A minibinder against A-type ATP synthase subunit E

The target was subunit E of an A-type ATP synthase from the Asgard group of archaea.

Target sequence: MSAEEERIKQMVDDILKNAKIEADKILADAKAQTKEIQQRGQNAAEKEKNIILETESKKVTETEKQQIASINLLARREILQKKEEEIKIVFGLAETELKNFHKKAAYTKVLEAFIIEGGTAIVGGAISIKTRKGDATKIKDLASIAKAITKACGNKCTLKISKETIDAMGGVILQTEDETITIDNTFEARLEQKYRIIRTEVANILFG

Starting binder: SLLIRAIIMFIAPYPNFPPGVSPEDIREAFREELELVREAERRGMTDEEFEALLEEARERQARRLEEKRRR

Predicted structure:
Amino acid sequence: MSAEEERIKQMVDDILKNAKIEADKILADAKAQTKEIQQRGQNAAEKEKNIILETESKKVTETEKQQIASINLLARREILQKKEEEIKIVFGLAETELKNFHKKAAYTKVLEAFIIEGGTAIVGGAISIKTRKGDATKIKDLASIAKAITKACGNKCTLKISKETIDAMGGVILQTEDETITIDNTFEARLEQKYRIIRTEVANILFG
Amino acid sequence: SLLIRAIIMFIAPYPNFPPGVSPEDIREAFREELELVREAERRGMTDEEFEALLEEARERQARRLEEKRRR
């Protein structure tokens, strides 16, 4: 092998070696760039997936909160309706007892107390008493009642039991003889006047 | 029951309450009576025992309110 041929072969080998090194570098750089692009794509896809899952989870949570709030509102409304029904039962039983109260021995004292209370509020004078049918005979000592009114208000009181009767569970209606003042002291009127107080405290005892 | 009886006695004249007693004072008196109902039910009181206790409580309440009004 001549020295010239060996020198040319070495130059060719160096050119091919350098071209291969450069080609290998270009391929390695392309692979590295491709890997980086794939990694960015995977990271972006995972980030988008996590945003979608978090958004859907929040929507489910908000829907669930609204459904629970609606159920709680309906349950509270049903509980309040049940409480109202129980209060009505209590007042119904009390009204039934009031309807029969006129049969009790204590009723005479209640009539006297209602007449004294009403007569005192009218501040005496000539007063007519309207009673239930049959109750007039239960008021035994009208003069004593008139005396009690006179003492309580300082004005002379005269009482008459009216022949006119009232349709009431019990109690009396008092009216001045000139008909300018009327006091309704029936069980119905007193129940109506005290209803809110009784209802509030009954509810506290039953449910409180 | 005792609750119904307390309601009936509240609707009947409130003995010894002076005229002009405020609605709040009346409500407080009734509340105290309903607490007696709760106590009486817990102790198993008879109806007669409860009525006597309630009338006694009402007399004390009326006396207390009359003294308060005079001050």

The site was largely helical, built around target residues V90 to F114 and F187 to I205, where nonpolar side chains lay among charged ones. The binder's first helix met both stretches, while its second ran along I197, I198, E201 and I205. All structures and effects on binding were computed, and none was measured. Each candidate was made from, and compared with, the best design so far, called the reference.

1. On this prediction, F10→L, I11→V and R38→I together would make binding weaker. In the reference, binder F10 lay against target K194 and I198, I11 touched L98, L191 and I198, and R38 rested on I205. The candidate could not be placed reliably. Smaller side chains at 10 and 11 may have left gaps, although no one mutation could be blamed.

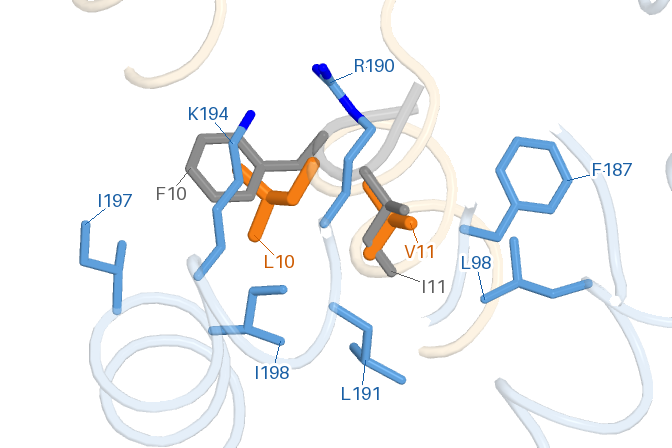
Binder I11→V and F10→L near target L98, L191, K194 and I198, with old side chains gray, new ones orange and target residues blue. These views use one predicted model apiece and draw its polar contacts as dashes; the description keeps to bonds found in a majority of the models.

2. The F10→T variant was predicted to associate with the target less readily than the reference. Its position on the target was uncertain. Short, polar threonine probably could not replace the ring that had covered target I198 and the aliphatic part of K194.

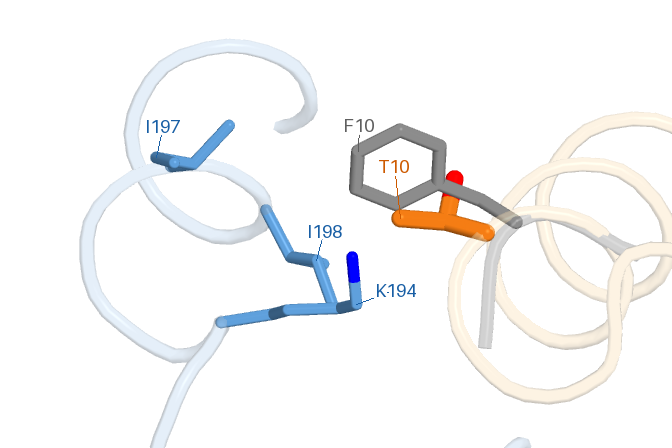
Binder F10→T with target K194, I197 and I198.

3. The pair I4→R and I8→A brought a predicted loss in affinity. Binder I4 had touched target V90, L93, A94 and E97, and I8 had touched A94, E97, L98 and F101. No dependable arrangement emerged. Adding a charge and removing bulk plausibly spoiled the fit to this mostly nonpolar helix face.

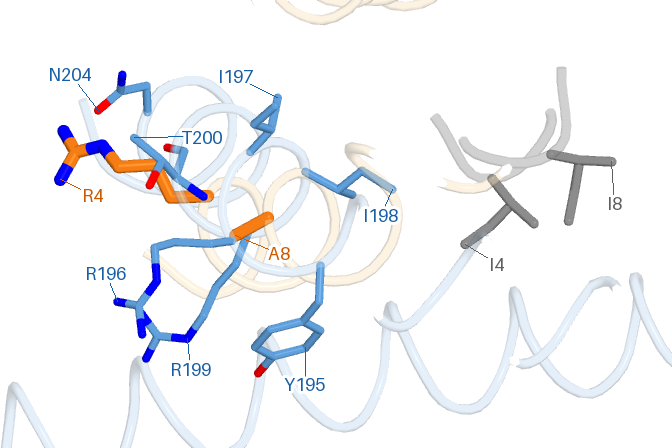
Binder I8→A and I4→R, overlaid on the earlier pose, with target Y195 to T200 and N204.

4. With I8→D, I11→D and A12→Q, the reference was expected to remain the better binder. Both binder isoleucines had contacted target L98, while A12 only grazed V110, F114 and R190. The candidate had no trustworthy pose. Burying two carboxylates in place of hydrocarbon would be costly, a likely explanation.

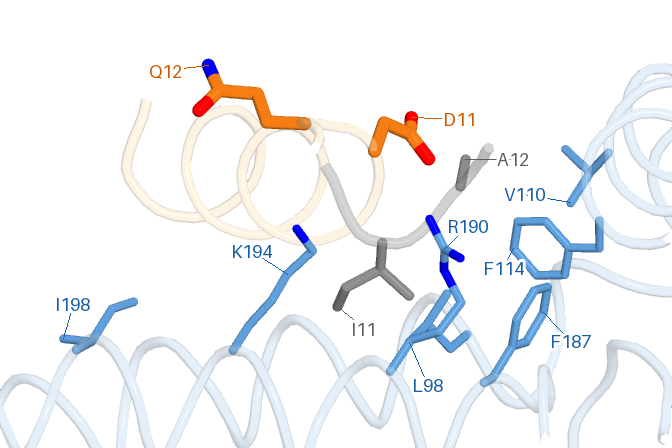
Binder I11→D and A12→Q near target L98, V110, F114 and R190.

5. After V21→S and R27→E, predicted affinity improved over the reference. Binder position 21, in a loop, had no lasting target contact in either form, and position 27 touched target I197 in both. Elsewhere, binder I11 gained contacts with R190 and K194, and Y14 with K109, while I4 lost A94. The contacts at the mutated sites did not explain the gain. Both mutations were carried forward.

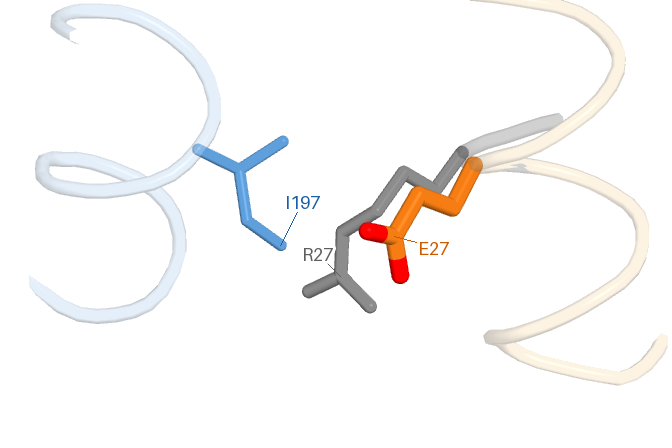
Binder R27→E beside target I197, with the old binder overlaid on the new pose.

6. For I8→F, A12→V and R38→K, the computed change in binding was a large decrease. Binder I8 had sat against target A94, E97, L98 and F101, A12 now nestled among F101, V110 and F187, and R38 hydrogen-bonded to the backbone of N204. No convincing complex was found. Larger residues at 8 and 12 may have crowded their neighbours, and lysine may have failed to reproduce arginine's hydrogen bond.

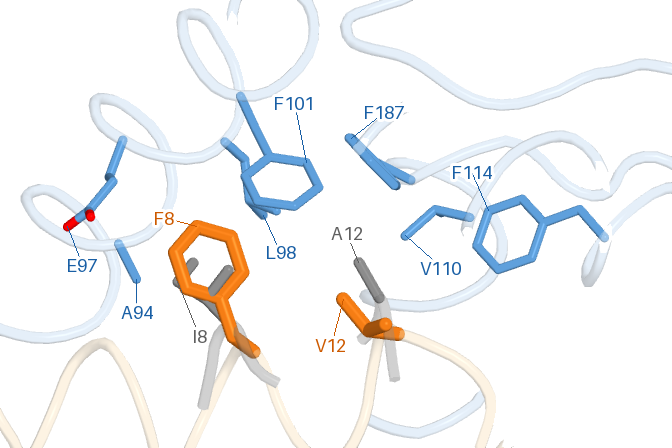
Binder I8→F and A12→V near target L98, F101, V110 and F187.

7. Combining I7→M, F10→E and L34→M was predicted to make binding much weaker. Binder I7 had contacted target I198 and V202, F10 had covered K194, I197 and I198, and L34 had met E201 and I205. The new placement was unreliable. Loss of the ring was a plausible cause, given candidate 2, but the methionines might also have contributed.

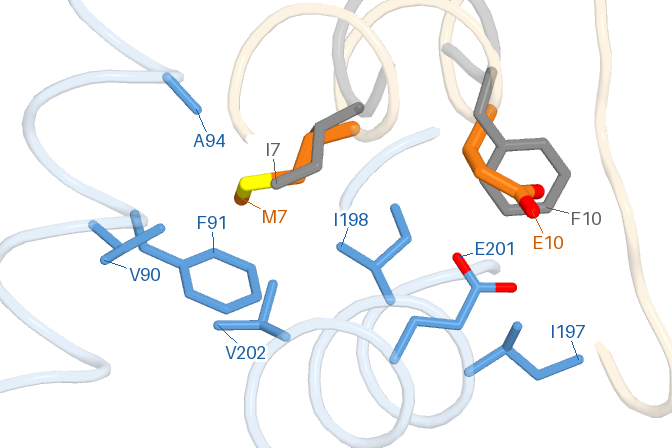
Binder I7→M and F10→E near target I197, I198 and V202.

8. The L34→E variant was expected to associate far less readily than the reference. Binder L34 had leaned on target E201 and I205, and the variant found no well-defined pose. Glutamate presumably set one negative charge against another while depriving I205 of a nonpolar partner.

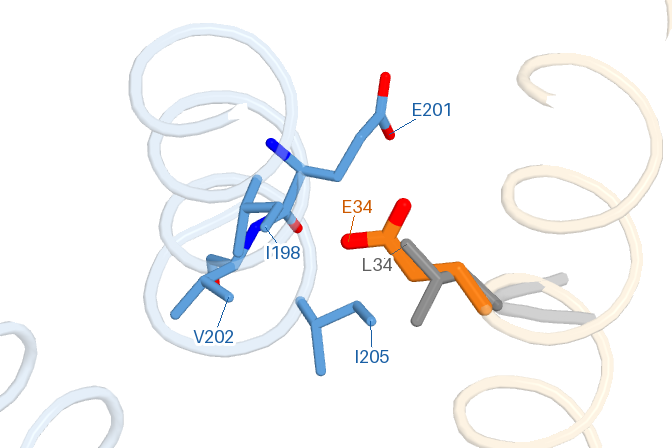
Binder L34→E, overlaid on the earlier pose, with target E201, V202 and I205.

9. A12→R with E27→D gave a large predicted loss in affinity. Binder A12 had fitted among target F101, V110 and F187, and E27 had touched I197. The candidate's position was unresolved. Arginine seemed too long and too polar for alanine's niche, though the shorter acid at 27 could also have mattered.

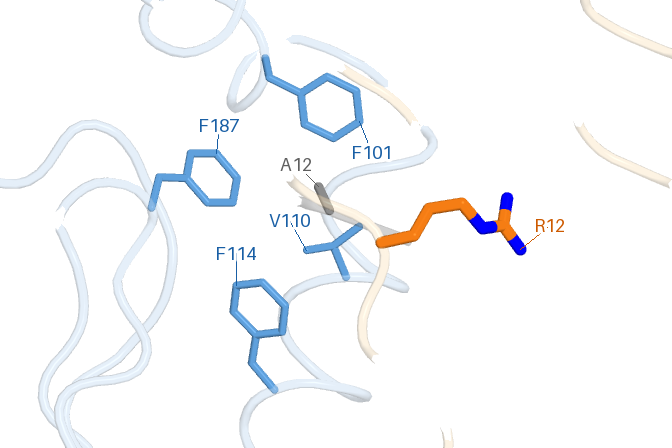
Binder A12→R with target F101, V110, F114 and F187.

10. If L34→K, R38→E and E41→W were adopted, the reference was predicted to be much the better binder. Binder L34 had contacted target E201 and I205, R38 had bonded to the N204 backbone, and E41 had just brushed I205. No reliable pose remained. Lysine might have paired with E201, but probably served I205 poorly, and glutamate could not donate arginine's hydrogen bond.

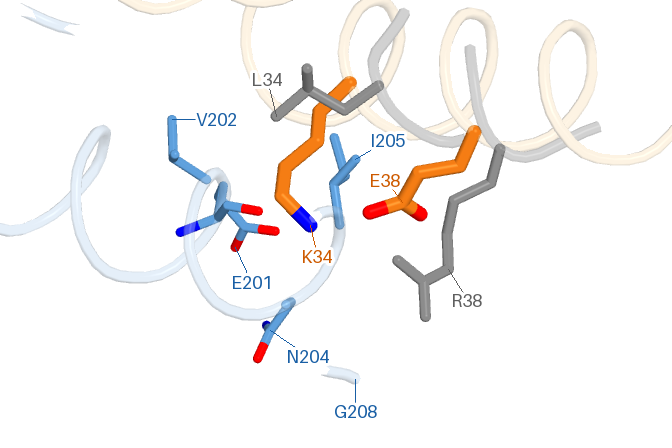
Binder L34→K and R38→E, overlaid on the earlier pose, with target E201, N204 and I205.

11. With L2→F and L34→V, modelled affinity rose above that of the reference. Binder position 2 had no stable target contact before or after, and V34 retained leucine's partners, target E201 and I205. Binder L3 gained I205 and I11 gained F187, while Y14 lost K109 and V110, and R31 stopped leaning on E201. A compact nonpolar residue at 34 may have let the helices settle differently, but its effect was not isolated. Both mutations entered the reference.

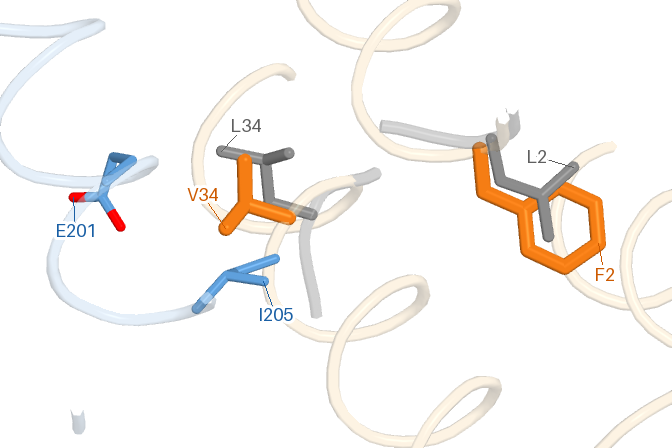
Binder L34→V and L2→F, shown with target E201 and I205.

12. For I11→L and Y14→H, predicted binding fell sharply. Binder L11 kept target L98, R190 and L191 and the backbone hydrogen bond to R190, but exchanged F187 and K194 for I198. Binder Y14 had lain against A113 and F114 and hydrogen-bonded to E117, whereas H14 held no steady contact. The pose shifted, with L3, I4 and I8 losing V202, V90 and A94 respectively, despite new contacts elsewhere. Altered branching at 11, a shorter ring at 14, or both may have unseated the binder.

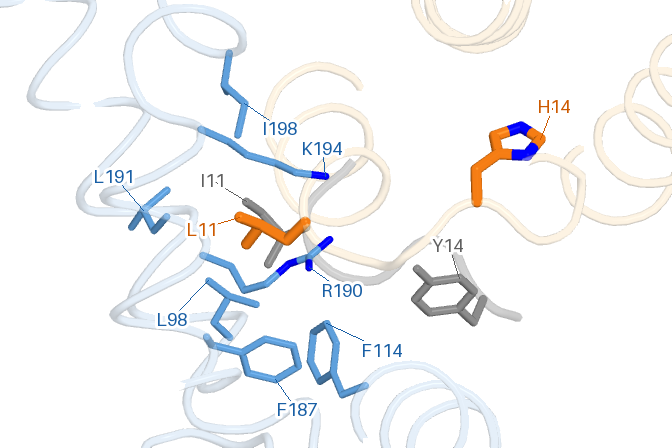
Binder I11→L and Y14→H near target L98, F114, F187 and R190.

13. On this prediction, Y14→I and E27→R would weaken binding. Binder I14 touched target R190 in place of tyrosine's partners A113, F114 and E117, while R27 added E201 to its contact with I197. Binder I4, I7 and F10 lost V90, I198 and I197 respectively, although I7 gained F91 and the N-terminus gained I205 and L206. As in candidate 12, removing the tyrosine was a plausible but unproven cause.

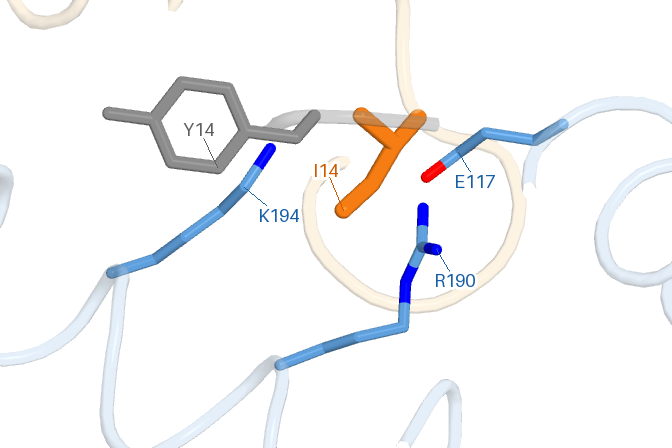
Binder Y14→I with target E117, R190 and K194, the old binder overlaid on the new pose.

14. The I7→F, P19→L and V37→M variant was predicted to associate far less readily than the reference. Binder I7 had rested on target I198 and V37 on I205, while P19 skimmed I116. The candidate could not be located with any certainty. Extra bulk at 7 or 37 may have pushed the helices off the target, or losing proline may have loosened the loop.

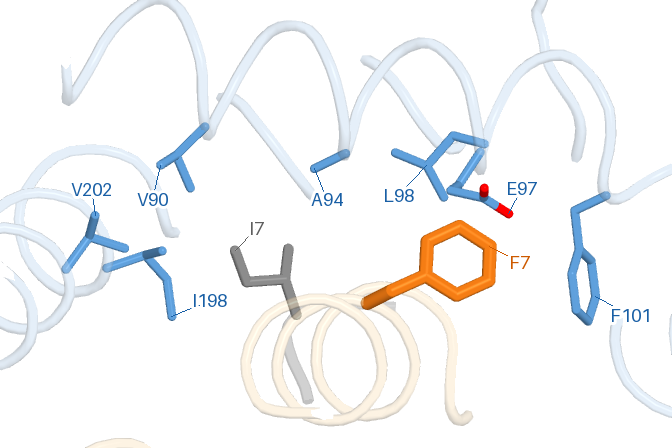
Binder I7→F near target V90, A94, I198 and V202.

15. N16→G produced a predicted gain in affinity. Binder N16 had made no consistent target contact, and G16 only grazed target A113. Elsewhere, binder P19 reached A152, R31 again leaned on E201, and R38 met I205. Glycine permits backbone angles that other residues disfavor, so the benefit probably came through the loop's shape. The mutation was retained.

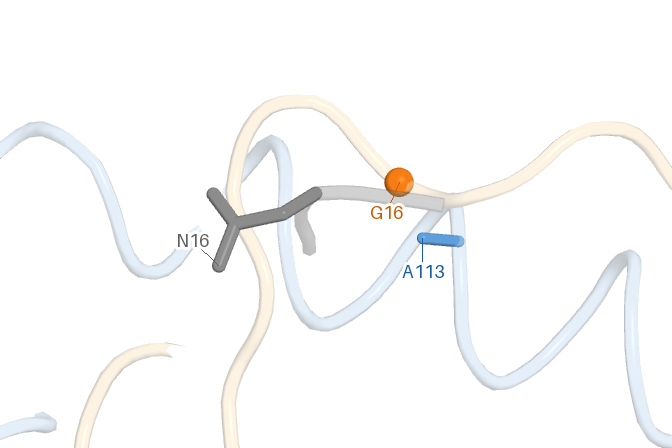
Binder N16→G beside target A113, with the old binder overlaid on the new pose.

16. With F10→L and A12→V, the reference was expected to be by far the stronger binder. Binder F10 had spanned target K194, I197 and I198, and A12 had met F101, V110 and F187. No credible pose resulted. Both mutations preserved nonpolar character, suggesting that size and shape mattered at one or both positions.

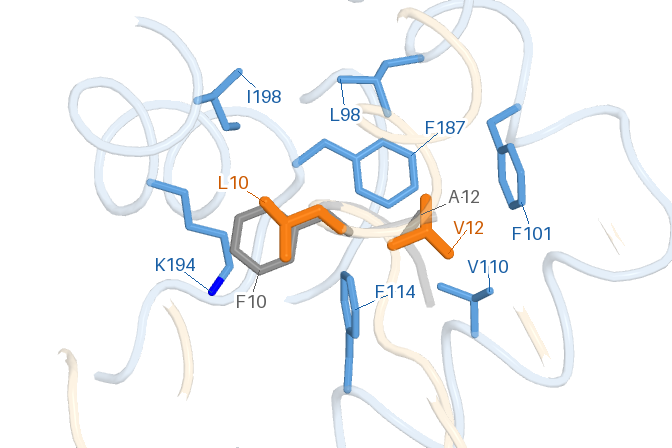
Binder A12→V and F10→L near target F101, F187, K194 and I198.

17. After E27→R, E33→F and D47→E, computed affinity improved over the reference. Binder R27 touched target E201 as well as I197, while positions 33 and 47 made no steady target contact in either form. Backbone hydrogen bonds appeared from binder F10 to K194, Y14 to R190 and G16 to E117, while F10 lost I197, A12 lost V110 and P19 lost A152. Arginine's charge suited E201, but candidates 5 and 13 had fared otherwise, so it could not be credited alone. All three mutations were kept.

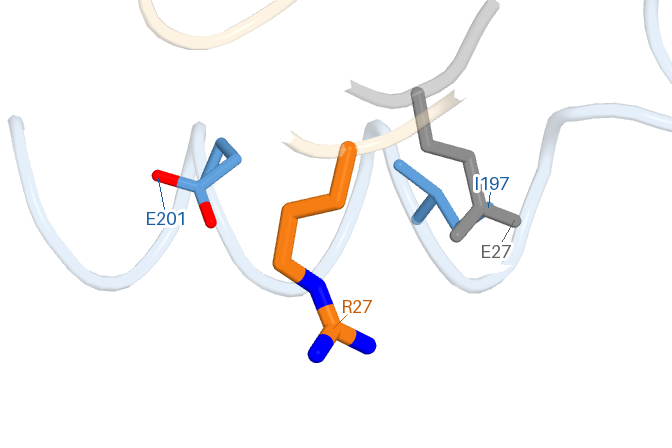
Binder E27→R with target I197 and E201, the old binder overlaid on the new pose.

Candidate 17 was the best overall, with a confidently modelled interface and predicted binding far stronger than at the start. It carried L2→F, N16→G, V21→S, E33→F, L34→V and D47→E, position 27 having returned to arginine.

Final binder: SFLIRAIIMFIAPYPGFPPGSSPEDIREAFREFVELVREAERRGMTEEEFEALLEEARERQARRLEEKRRR

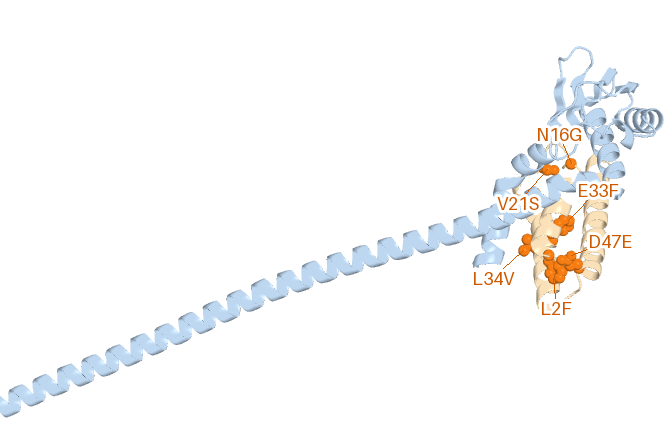
The final complex, with the target pale blue, the binder pale orange and side chains that differ from the start as orange spheres.

The predictions favored a nonpolar face on the binder's first helix: L3 and I4 against target V90, I7 against I198, I8 against A94, L98 and F101, and I11 against L98 and L191. They favored a ring at binder position 10, over target K194 and I198, and a small alanine at 12, beside F101 and F187. The loop did best with Y14 and G16, whose backbones bonded to target R190 and E117. On the second helix, binder F30 covered target I198, R31 formed a salt bridge with E201, and V34, V37 and R38 gathered around I205, while position 27 accommodated either charge. The predictions disfavored charge at binder positions 4, 8, 10, 11, 12 and 34, added bulk at 7, 8 and 12, and replacement of I11 or Y14. Most of that evidence came from combined mutations, and among the losses only F10→T and L34→E were tested alone.